The surface this nanobody covers is a patch of strands rich in aromatic and other nonpolar side chains, bordered by loops that carry several acidic residues. It belongs to the protease inhibitor Inh from Rhodobacterales.

Target sequence: MMRCLVACLICAATPLWAEEPLDGAAFEARVTGKTLTFQVQGQSYGAEQYLPGRRVIWAFDGGPCHAGHWFEPDPGRICFRYDHDPGDLQCWAFFDDGGQLRARFEGALPQDDLIEARRSPVPLACPGPDVGV

Starting nanobody: QVQLVESGGGLAKPGGSLRLSCVATGTISDAISVGWYRQAPGKDRELVAEIKLRIFKKYADSVKGRFTISRDDAKNAVYLQMSDLKSEDTAVYYCNIKIPRDSYYYSDYDDYWGQGTRVTVSS

Structure prediction before any mutation:
């Protein structure tokens, strides 16, 4: 009588590899002096120019430019403060994904990660709200 | 100055659906956040759903899996698709849009609210 117990079927858990985000020094070395464009799920999202002194200029796709800066309040947590909304702190984790940056907004799902599409030394072209002709 | 016009509220049965719309009188493509809040009688206004930084959707735990927020920048509109409605979803629903100001560095956005649209869920 083999009423065997076969118990054990914990065959579910495939371990997820946790990537380690760049710290501020590694992030700074990667981005300073460059303009990066970002996509989300293959669609153009925006671009950011990274300047010396941890300064930035950001534009959403089709939108005006906004100046700001970044800092690292905790290791691997990169936070941005833009001059037009100084009360709203935007914090991200940045990952090196095969030579591309991948950015995760704090608390967001991985499927909404921004992916670096282009990196260039050319400054961001800013059409500003006062651009005449 | 942006004005918001909400619509789509009304009476629904439990398990039913409604779609709320919020149309702005100006462009919302540069908005830092768009969202829906609700206030039930005798309660504080609470966040229901928001989109931050154009794409990052966040939901109150009580509505996750039942409500979907979306935006259409070409129509200057924000939507809340409400499904599987429950009696506790009964409230006045308010649209909120935060748009960055163009000119100065203190507290630099304008915070716009609609006048509300009533949702009643009853058997």
């Amino acid at each position: 009588m083999m009423r065997c117990l076969v118990a054990c079927l914990i065959c579910a858990a495939t371990p997820l590899w946790a990537e380690e985000p760049l710290d501020g020094a590694a992030f700074e070395a990667r981005v300073t002096g460059k303009t990066l464009t970002f996509q989300v799920q293959g669609q153009s999202y925006g671009a950011e120019q990274y300047l010396p002194g941890r300064r930035v200029i950001w534009a959403f796709d089709g939108g005006p430019c906004h100046a700001g800066h970044w800092f690292e309040p905790d290791p691997g947590r990169i936070c941005f403060r833009y001059d037009h909304d100084p009360g709203d702190l935007q914090c991200w984790a940045f990952f090196d994904d095969g030579g591309q940056l991948r950015a995760r907004f704090e608390g967001a799902l991985p499927q909404d990660d921004l992916i670096e599409a282009r990196r260039s030394p050319v400054p961001l072209a800013c059409p500003g709200p006062d651009v005449g002709v | 100055q942006v004005q918001l016009v909400e619509s789509g509220g009304g009476l629904a049965k439990p398990g039913g659906s409604l779609r709320l719309s919020c149309v702005a009188t100006g462009t919302i493509s540069d908005a830092i956040s768009v969202g829906w809040y609700r206030q039930a009688p005798g309660k504080d206004r609470e966040l229901v759903a928001e989109i931050k930084l154009r794409i990052f959707k966040k939901y109150a735990d009580s509505v996750k899996g039942r409500f979907t927020i979306s935006r259409d920048d070409a129509k200057n509109a924000v939507y809340l698709q409400m499904s599987d409605l429950k009696s506790e979803d009964t409230a006045v629903y308010y649209c909120n849009i935060k748009i960055p100001r163009d000119s100065y560095y203190y507290s630099d956005y304008d915070d716009y609210w609609g006048q509300g649209t009533r949702v009643t869920v009853s058997s």

Every structure and binding effect here comes from computational prediction, so treat them as informed guesses rather than measurements. Residues are numbered sequentially along each chain, not by an antibody scheme. At the start, the binder's CDR2 loop lies across the strands, and its CDR3 reaches the target loop around D85. Each design is made from the running best and compared with it.

## Design 1: position 105

Here Y to D at position 105 lowers predicted binding. This CDR3 tyrosine has no steady target contact, yet the variant cannot be placed with confidence. Lost contacts do not explain that, though a new negative charge may be unwelcome near the target's D83 and D85.

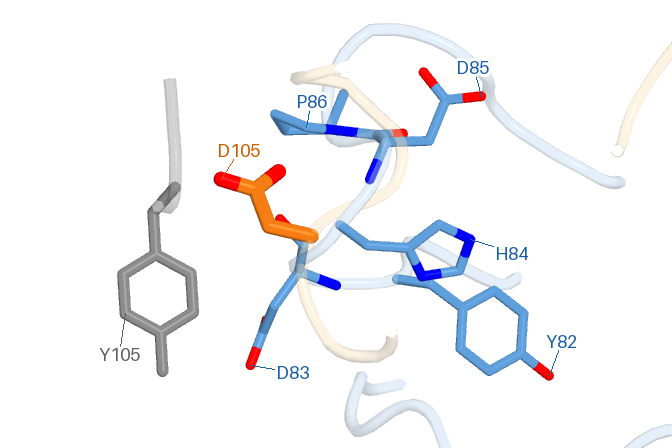
Y to D at position 105, overlaid on the earlier pose near target D83, H84 and D85, with the old side chain gray, the new one orange and target residues blue. Only one of the repeated predictions is pictured each time, with dashes for its possible hydrogen bonds; the discussion ignores those that don't recur across predictions.

## Design 2: positions 30 and 105

With D to E at position 30 and Y to V at position 105, the modelled complex seems about as tightly bound. Neither original residue holds the target steadily. Now E30, in CDR1, grazes the target's G63 and P64, and V105 grazes its D130. Binder L53 also gains packing against target W92, but the starting nanobody remains the running best.

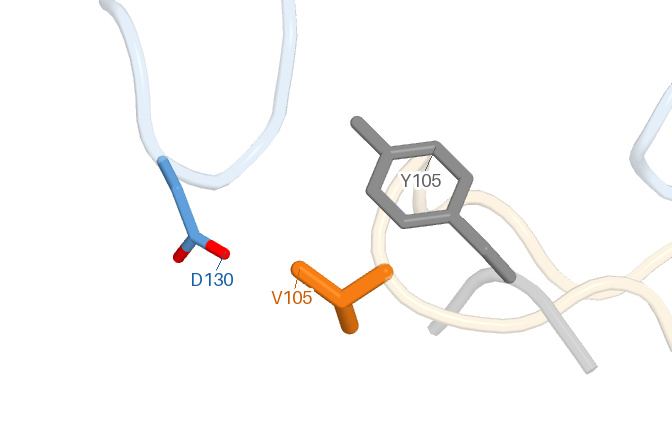
Y to V at position 105, beside target D130.

## Design 3: position 56

All told, the variant with F to W at position 56 is predicted to bind the target far more weakly. F56, in CDR2, nestles among the target's W92, F105, A108 and D112. With tryptophan there is no reliable pose, which suggests that the larger double ring does not fit this space.

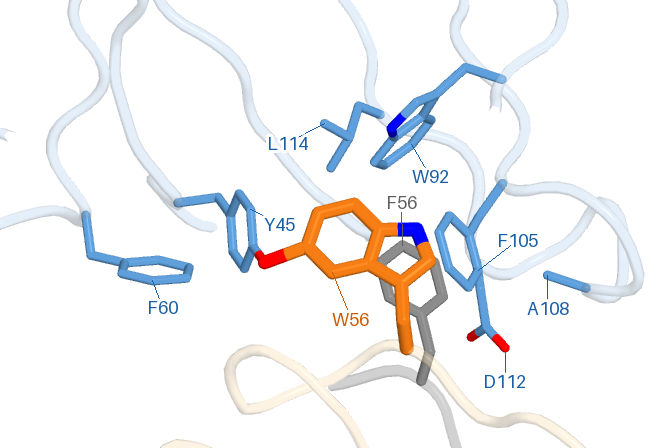
F to W at position 56, among target W92, F105, A108 and D112.

## Design 4: position 57

Here K to R at position 57 raises predicted binding. The CDR2 lysine has no steady partner. The arginine packs against the target's L109, forms a backbone-to-backbone hydrogen bond with it, and engages target D112 through both a salt bridge and a hydrogen bond involving the backbone. Since the charge is unchanged, arginine's longer reach and broad, flat tip probably make the difference.

Elsewhere, binder Y106 gains packing on target H84, while binder L53 loses it on target F60. This design becomes the running best.

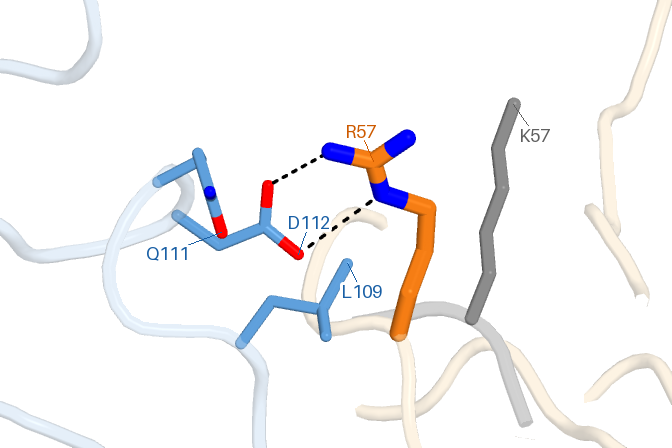
K to R at position 57, with target L109, Q111 and D112.

## Design 5: position 56

With F to N at position 56, the modelled complex seems much more loosely bound. In the running best, F56 touches the target's Y45 and L114 as well as W92, F105, A108 and D112. Small, polar asparagine presumably cannot fill this largely nonpolar pocket, and no dependable pose emerges. Together with the tryptophan result, this suggests that both size and chemistry matter here.

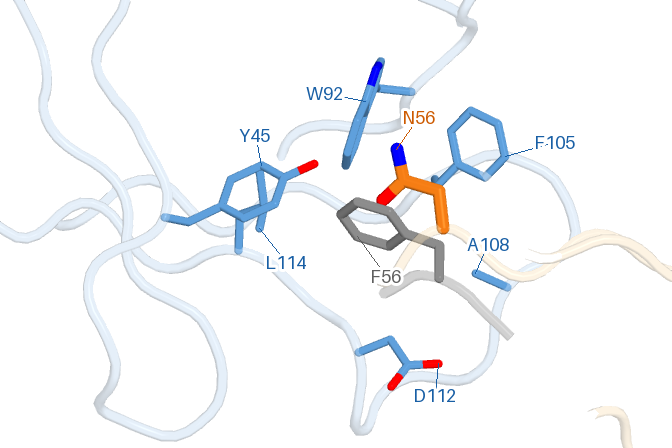
F to N at position 56, among target Y45, W92, F105 and L114.

## Design 6: position 53

All told, the variant with L to F at position 53 is expected to bind more weakly. Both side chains pack on the target's Q90 and F105, and the backbone hydrogen bond to target Y45 survives. Binder Y106 trades target H84 for F60. These contacts do not clearly explain the loss, though a rigid ring may fit less comfortably than leucine.

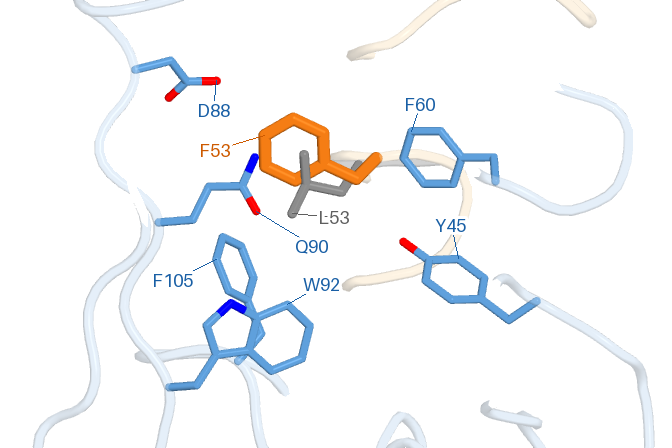
L to F at position 53, near target Y45, Q90 and F105.

## Design 7: positions 53 and 104

Here L to M at position 53 and Y to L at position 104 together lower predicted binding sharply. Beforehand, L53 sits against the target's Y45, Q90 and F105, and Y104 in CDR3 rests on its H66. Afterwards, the binder's placement is uncertain. Methionine is more flexible than leucine, and leucine lacks tyrosine's flat ring, but we cannot tell which mutation is responsible.

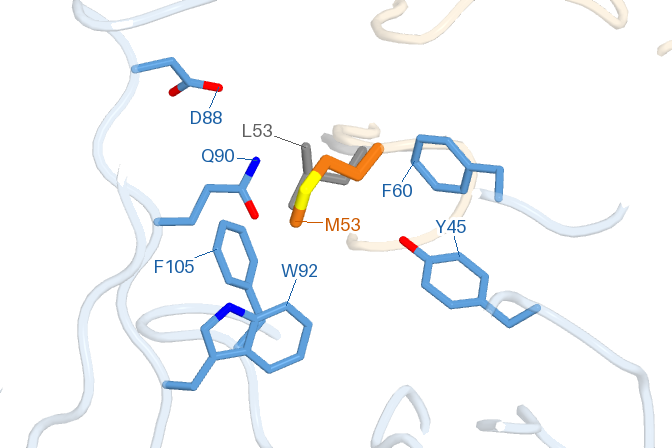
L to M at position 53, near target Y45, Q90 and F105.

## Design 8: position 105

With Y to V at position 105, now on its own, the modelled complex seems about as tightly bound. Y105 packs on the target's H84 in the running best, whereas valine makes no lasting contact. The ring therefore looks dispensable, and the earlier aspartate result more likely reflects the added charge or polarity. The tyrosine stays.

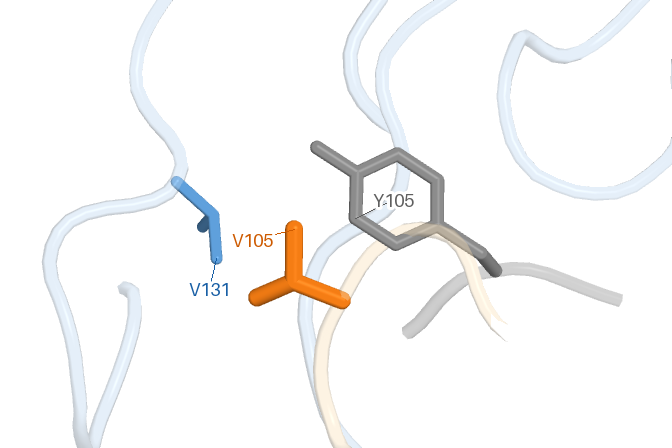
Y to V at position 105, with target V131.

## Design 9: position 52

All told, the variant with K to F at position 52 is predicted to bind far more weakly. K52, in CDR2, forms a salt bridge with the target's D88 and packs against its F105. Phenylalanine could offer nonpolar surface, but it cannot pair with an acid. Lost charge, added bulk or both may be why the variant finds no convincing pose.

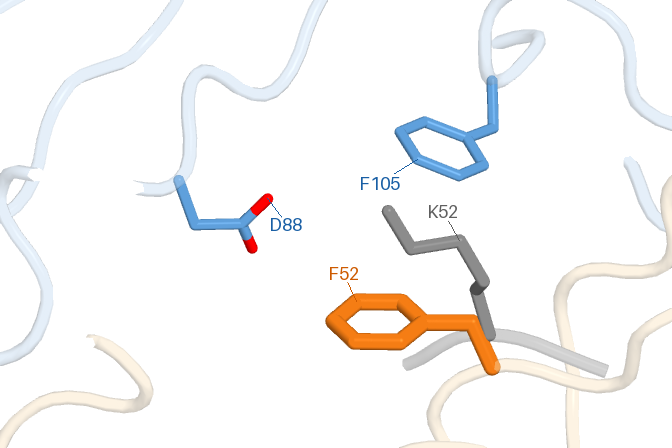
K to F at position 52, overlaid on the earlier pose beside target D88 and F105.

## Design 10: positions 56 and 104

Here F to W at position 56 and Y to P at position 104 greatly lower predicted binding. F56 normally fills the pocket by the target's W92 and F105, and Y104 leans on its H66. The variant has no trustworthy pose. Tryptophan alone is similarly damaging in design 3, so this says little about proline, which removes a ring and constrains the backbone.

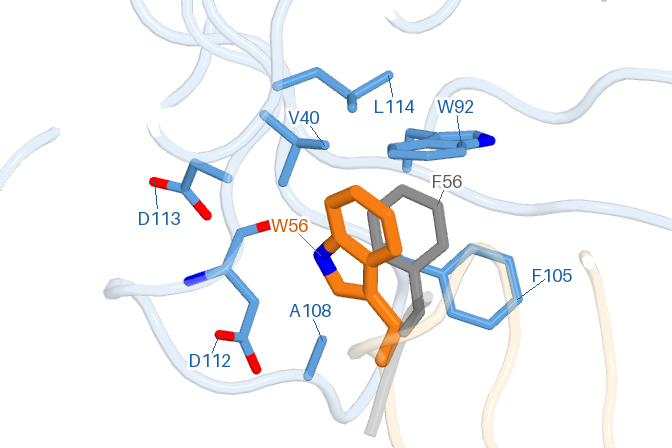
F to W at position 56, among target W92, F105, D112 and L114.

## Design 11: position 54

With R to Y at position 54, the modelled complex seems more tightly bound. Both CDR2 residues pack on the target's F60, and binder Y106 now joins them there. A flat aromatic ring plausibly suits that phenylalanine better than a flexible, charged chain does. The mutation joins R57 in the running best.

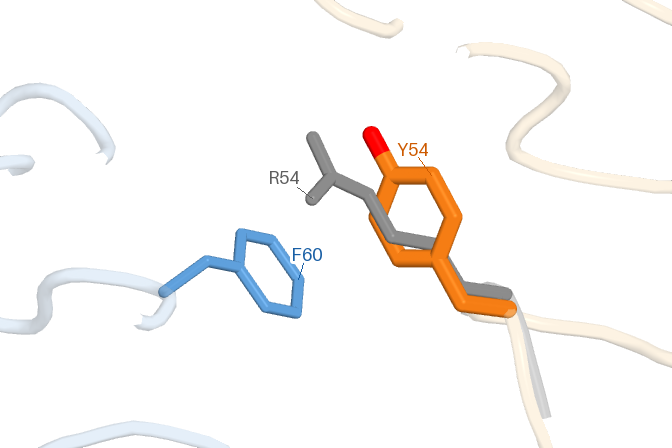
R to Y at position 54, against target F60.

## Design 12: position 55

All told, the variant with I to V at position 55 is predicted to bind more strongly. Valine packs on the target's V40 and Y45 just as isoleucine does, so the contacts alone do not explain the gain. Losing one carbon while keeping the branched shape may let CDR2 settle more easily. V55 is carried forward.

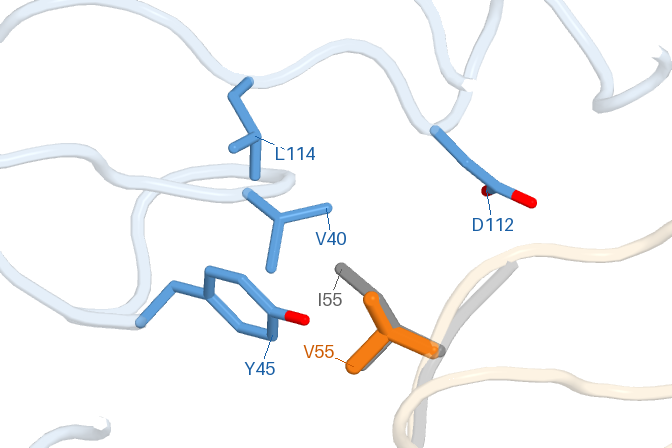
I to V at position 55, near target V40 and Y45.

## Design 13: position 103

Here S to D at position 103 keeps predicted binding roughly steady. The CDR3 serine only brushes the target's P64, H66 and G132, and aspartate still brushes P64 and H66. Such a peripheral position seems able to accept a negative charge without benefiting from it. The running best is unchanged.

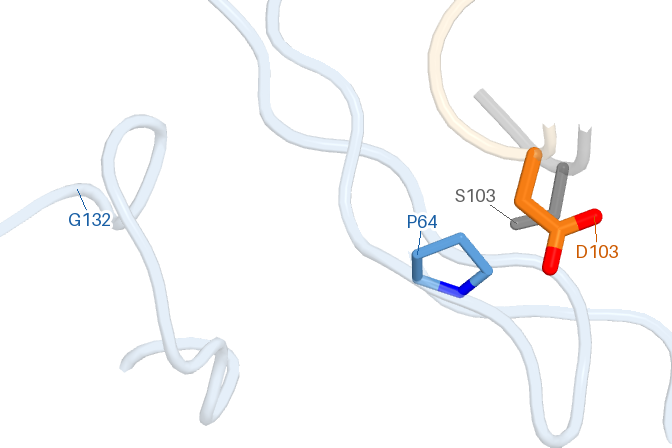
S to D at position 103, near target P64 and G132.

## Design 14: position 107

With S to R at position 107, the modelled complex seems about as tightly bound. The CDR3 serine skims the target's D85, while arginine skims its H84 and forms no salt bridge. Binder Y109 gains a hydrogen bond to target D85, but binder Y104 leaves target H66. Being near an acidic loop is apparently not enough for a positive charge to help, and the mutation is not kept.

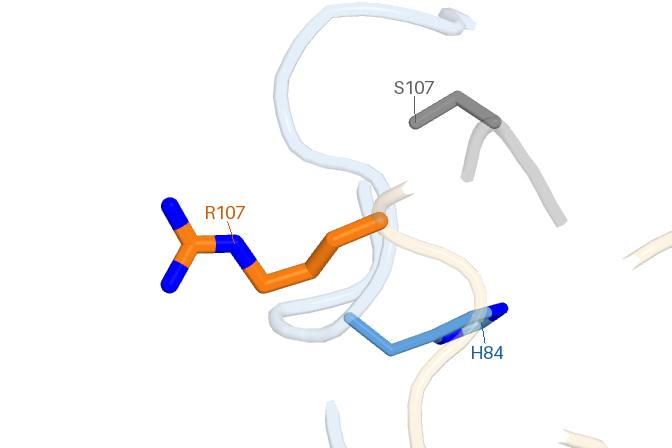
S to R at position 107, beside target H84.

## Design 15: position 55

All told, the variant with V to M at position 55 is expected to bind more weakly. The target partners are still V40 and Y45. Valine outperforms both isoleucine and methionine in these predictions, which suggests a site with room for only a compact nonpolar side chain.

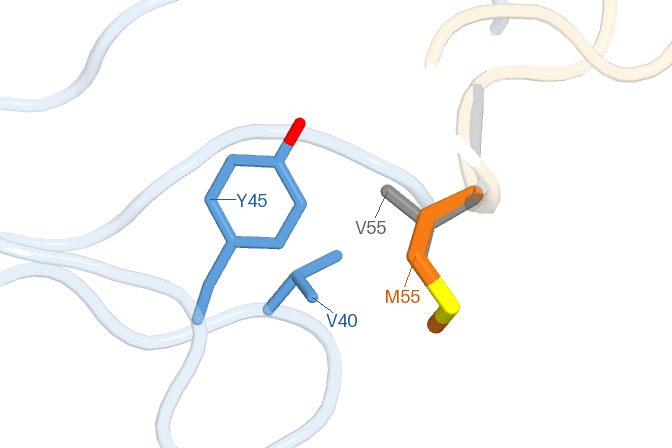
V to M at position 55, against target V40 and Y45.

## Design 16: position 57

Here R to I at position 57 lowers predicted binding steeply. R57 ties CDR2 to the target's L109 and D112, and with isoleucine the binder has no well-defined placement. Isoleucine cannot form the salt bridge, and its branching close to the backbone may disturb the hydrogen bonds. Lysine's poorer showing here suggests that shape matters alongside charge.

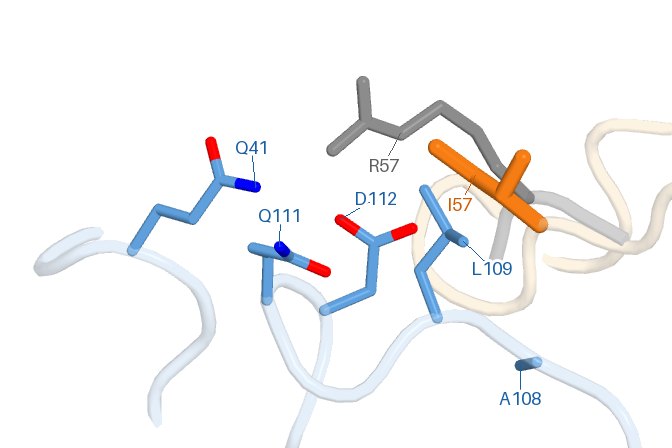
R to I at position 57, overlaid on the earlier pose near target L109 and D112.

## Design 17: positions 107 and 109

With S to G at position 107 and Y to R at position 109, the modelled complex seems more tightly bound. In the running best, S107 only skims the target's D85, and Y109 has no steady partner. Now G107 makes a backbone-to-backbone hydrogen bond with target H84, and R109 forms salt bridges with target D85 and D88. Binder K52 regains its bridge to D88 and binder Y105 packs on target P86, while binder Y104 loses target H66.

Glycine's flexibility may let CDR3 approach while arginine pairs with the acids, but neither mutation is tested alone, so the credit stays with the pair. Both are kept.

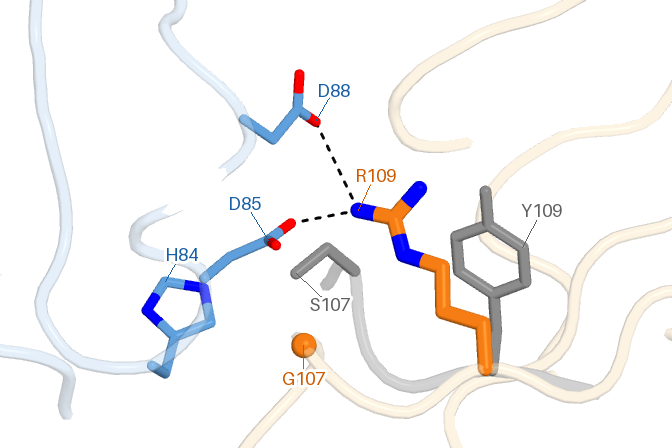
S to G at position 107 and Y to R at position 109, with target H84, D85 and D88.

## What the predictions favor

The last design is the best overall, carrying Y54, V55, R57, G107 and R109. It is predicted to bind far better than the starting nanobody, and its interface is modelled with confidence.

Final nanobody: QVQLVESGGGLAKPGGSLRLSCVATGTISDAISVGWYRQAPGKDRELVAEIKLYVFRKYADSVKGRFTISRDDAKNAVYLQMSDLKSEDTAVYYCNIKIPRDSYYYGDRDDYWGQGTRVTVSS

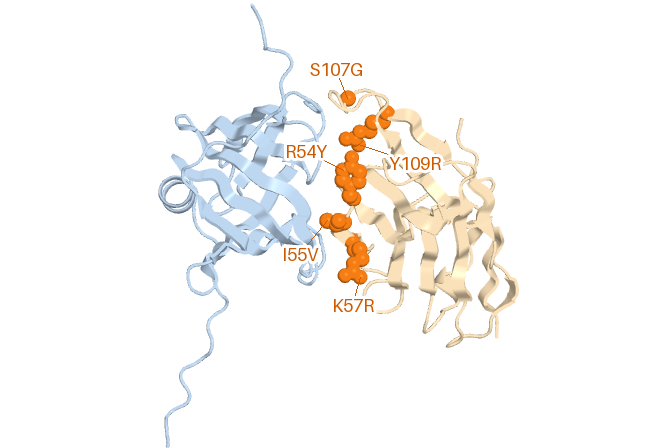
The final complex, with the target pale blue, the binder pale orange and side chains that differ from the start as orange spheres.

The predictions favor a closely fitted CDR2 across the target's strands. That means leucine at binder position 53 against target Q90 and F105, tyrosine at 54 on target F60, a compact valine at 55 against target V40 and Y45, and phenylalanine at 56 in the pocket lined by target W92, F105 and L114.

Around this core, they favor positive charges that actually reach an acid: binder K52 to target D88, binder R57 to target D112, and binder R109, introduced together with G107, to target D85 and D88. Binder positions 30, 103 and 105 tolerate some change with no predicted gain.

The choices to avoid are a larger ring or a small polar residue at binder position 56, extra bulk at 53 or 55, nonpolar replacements for the charges at 52 and 57, and aspartate at 105 beside the target's acidic loop.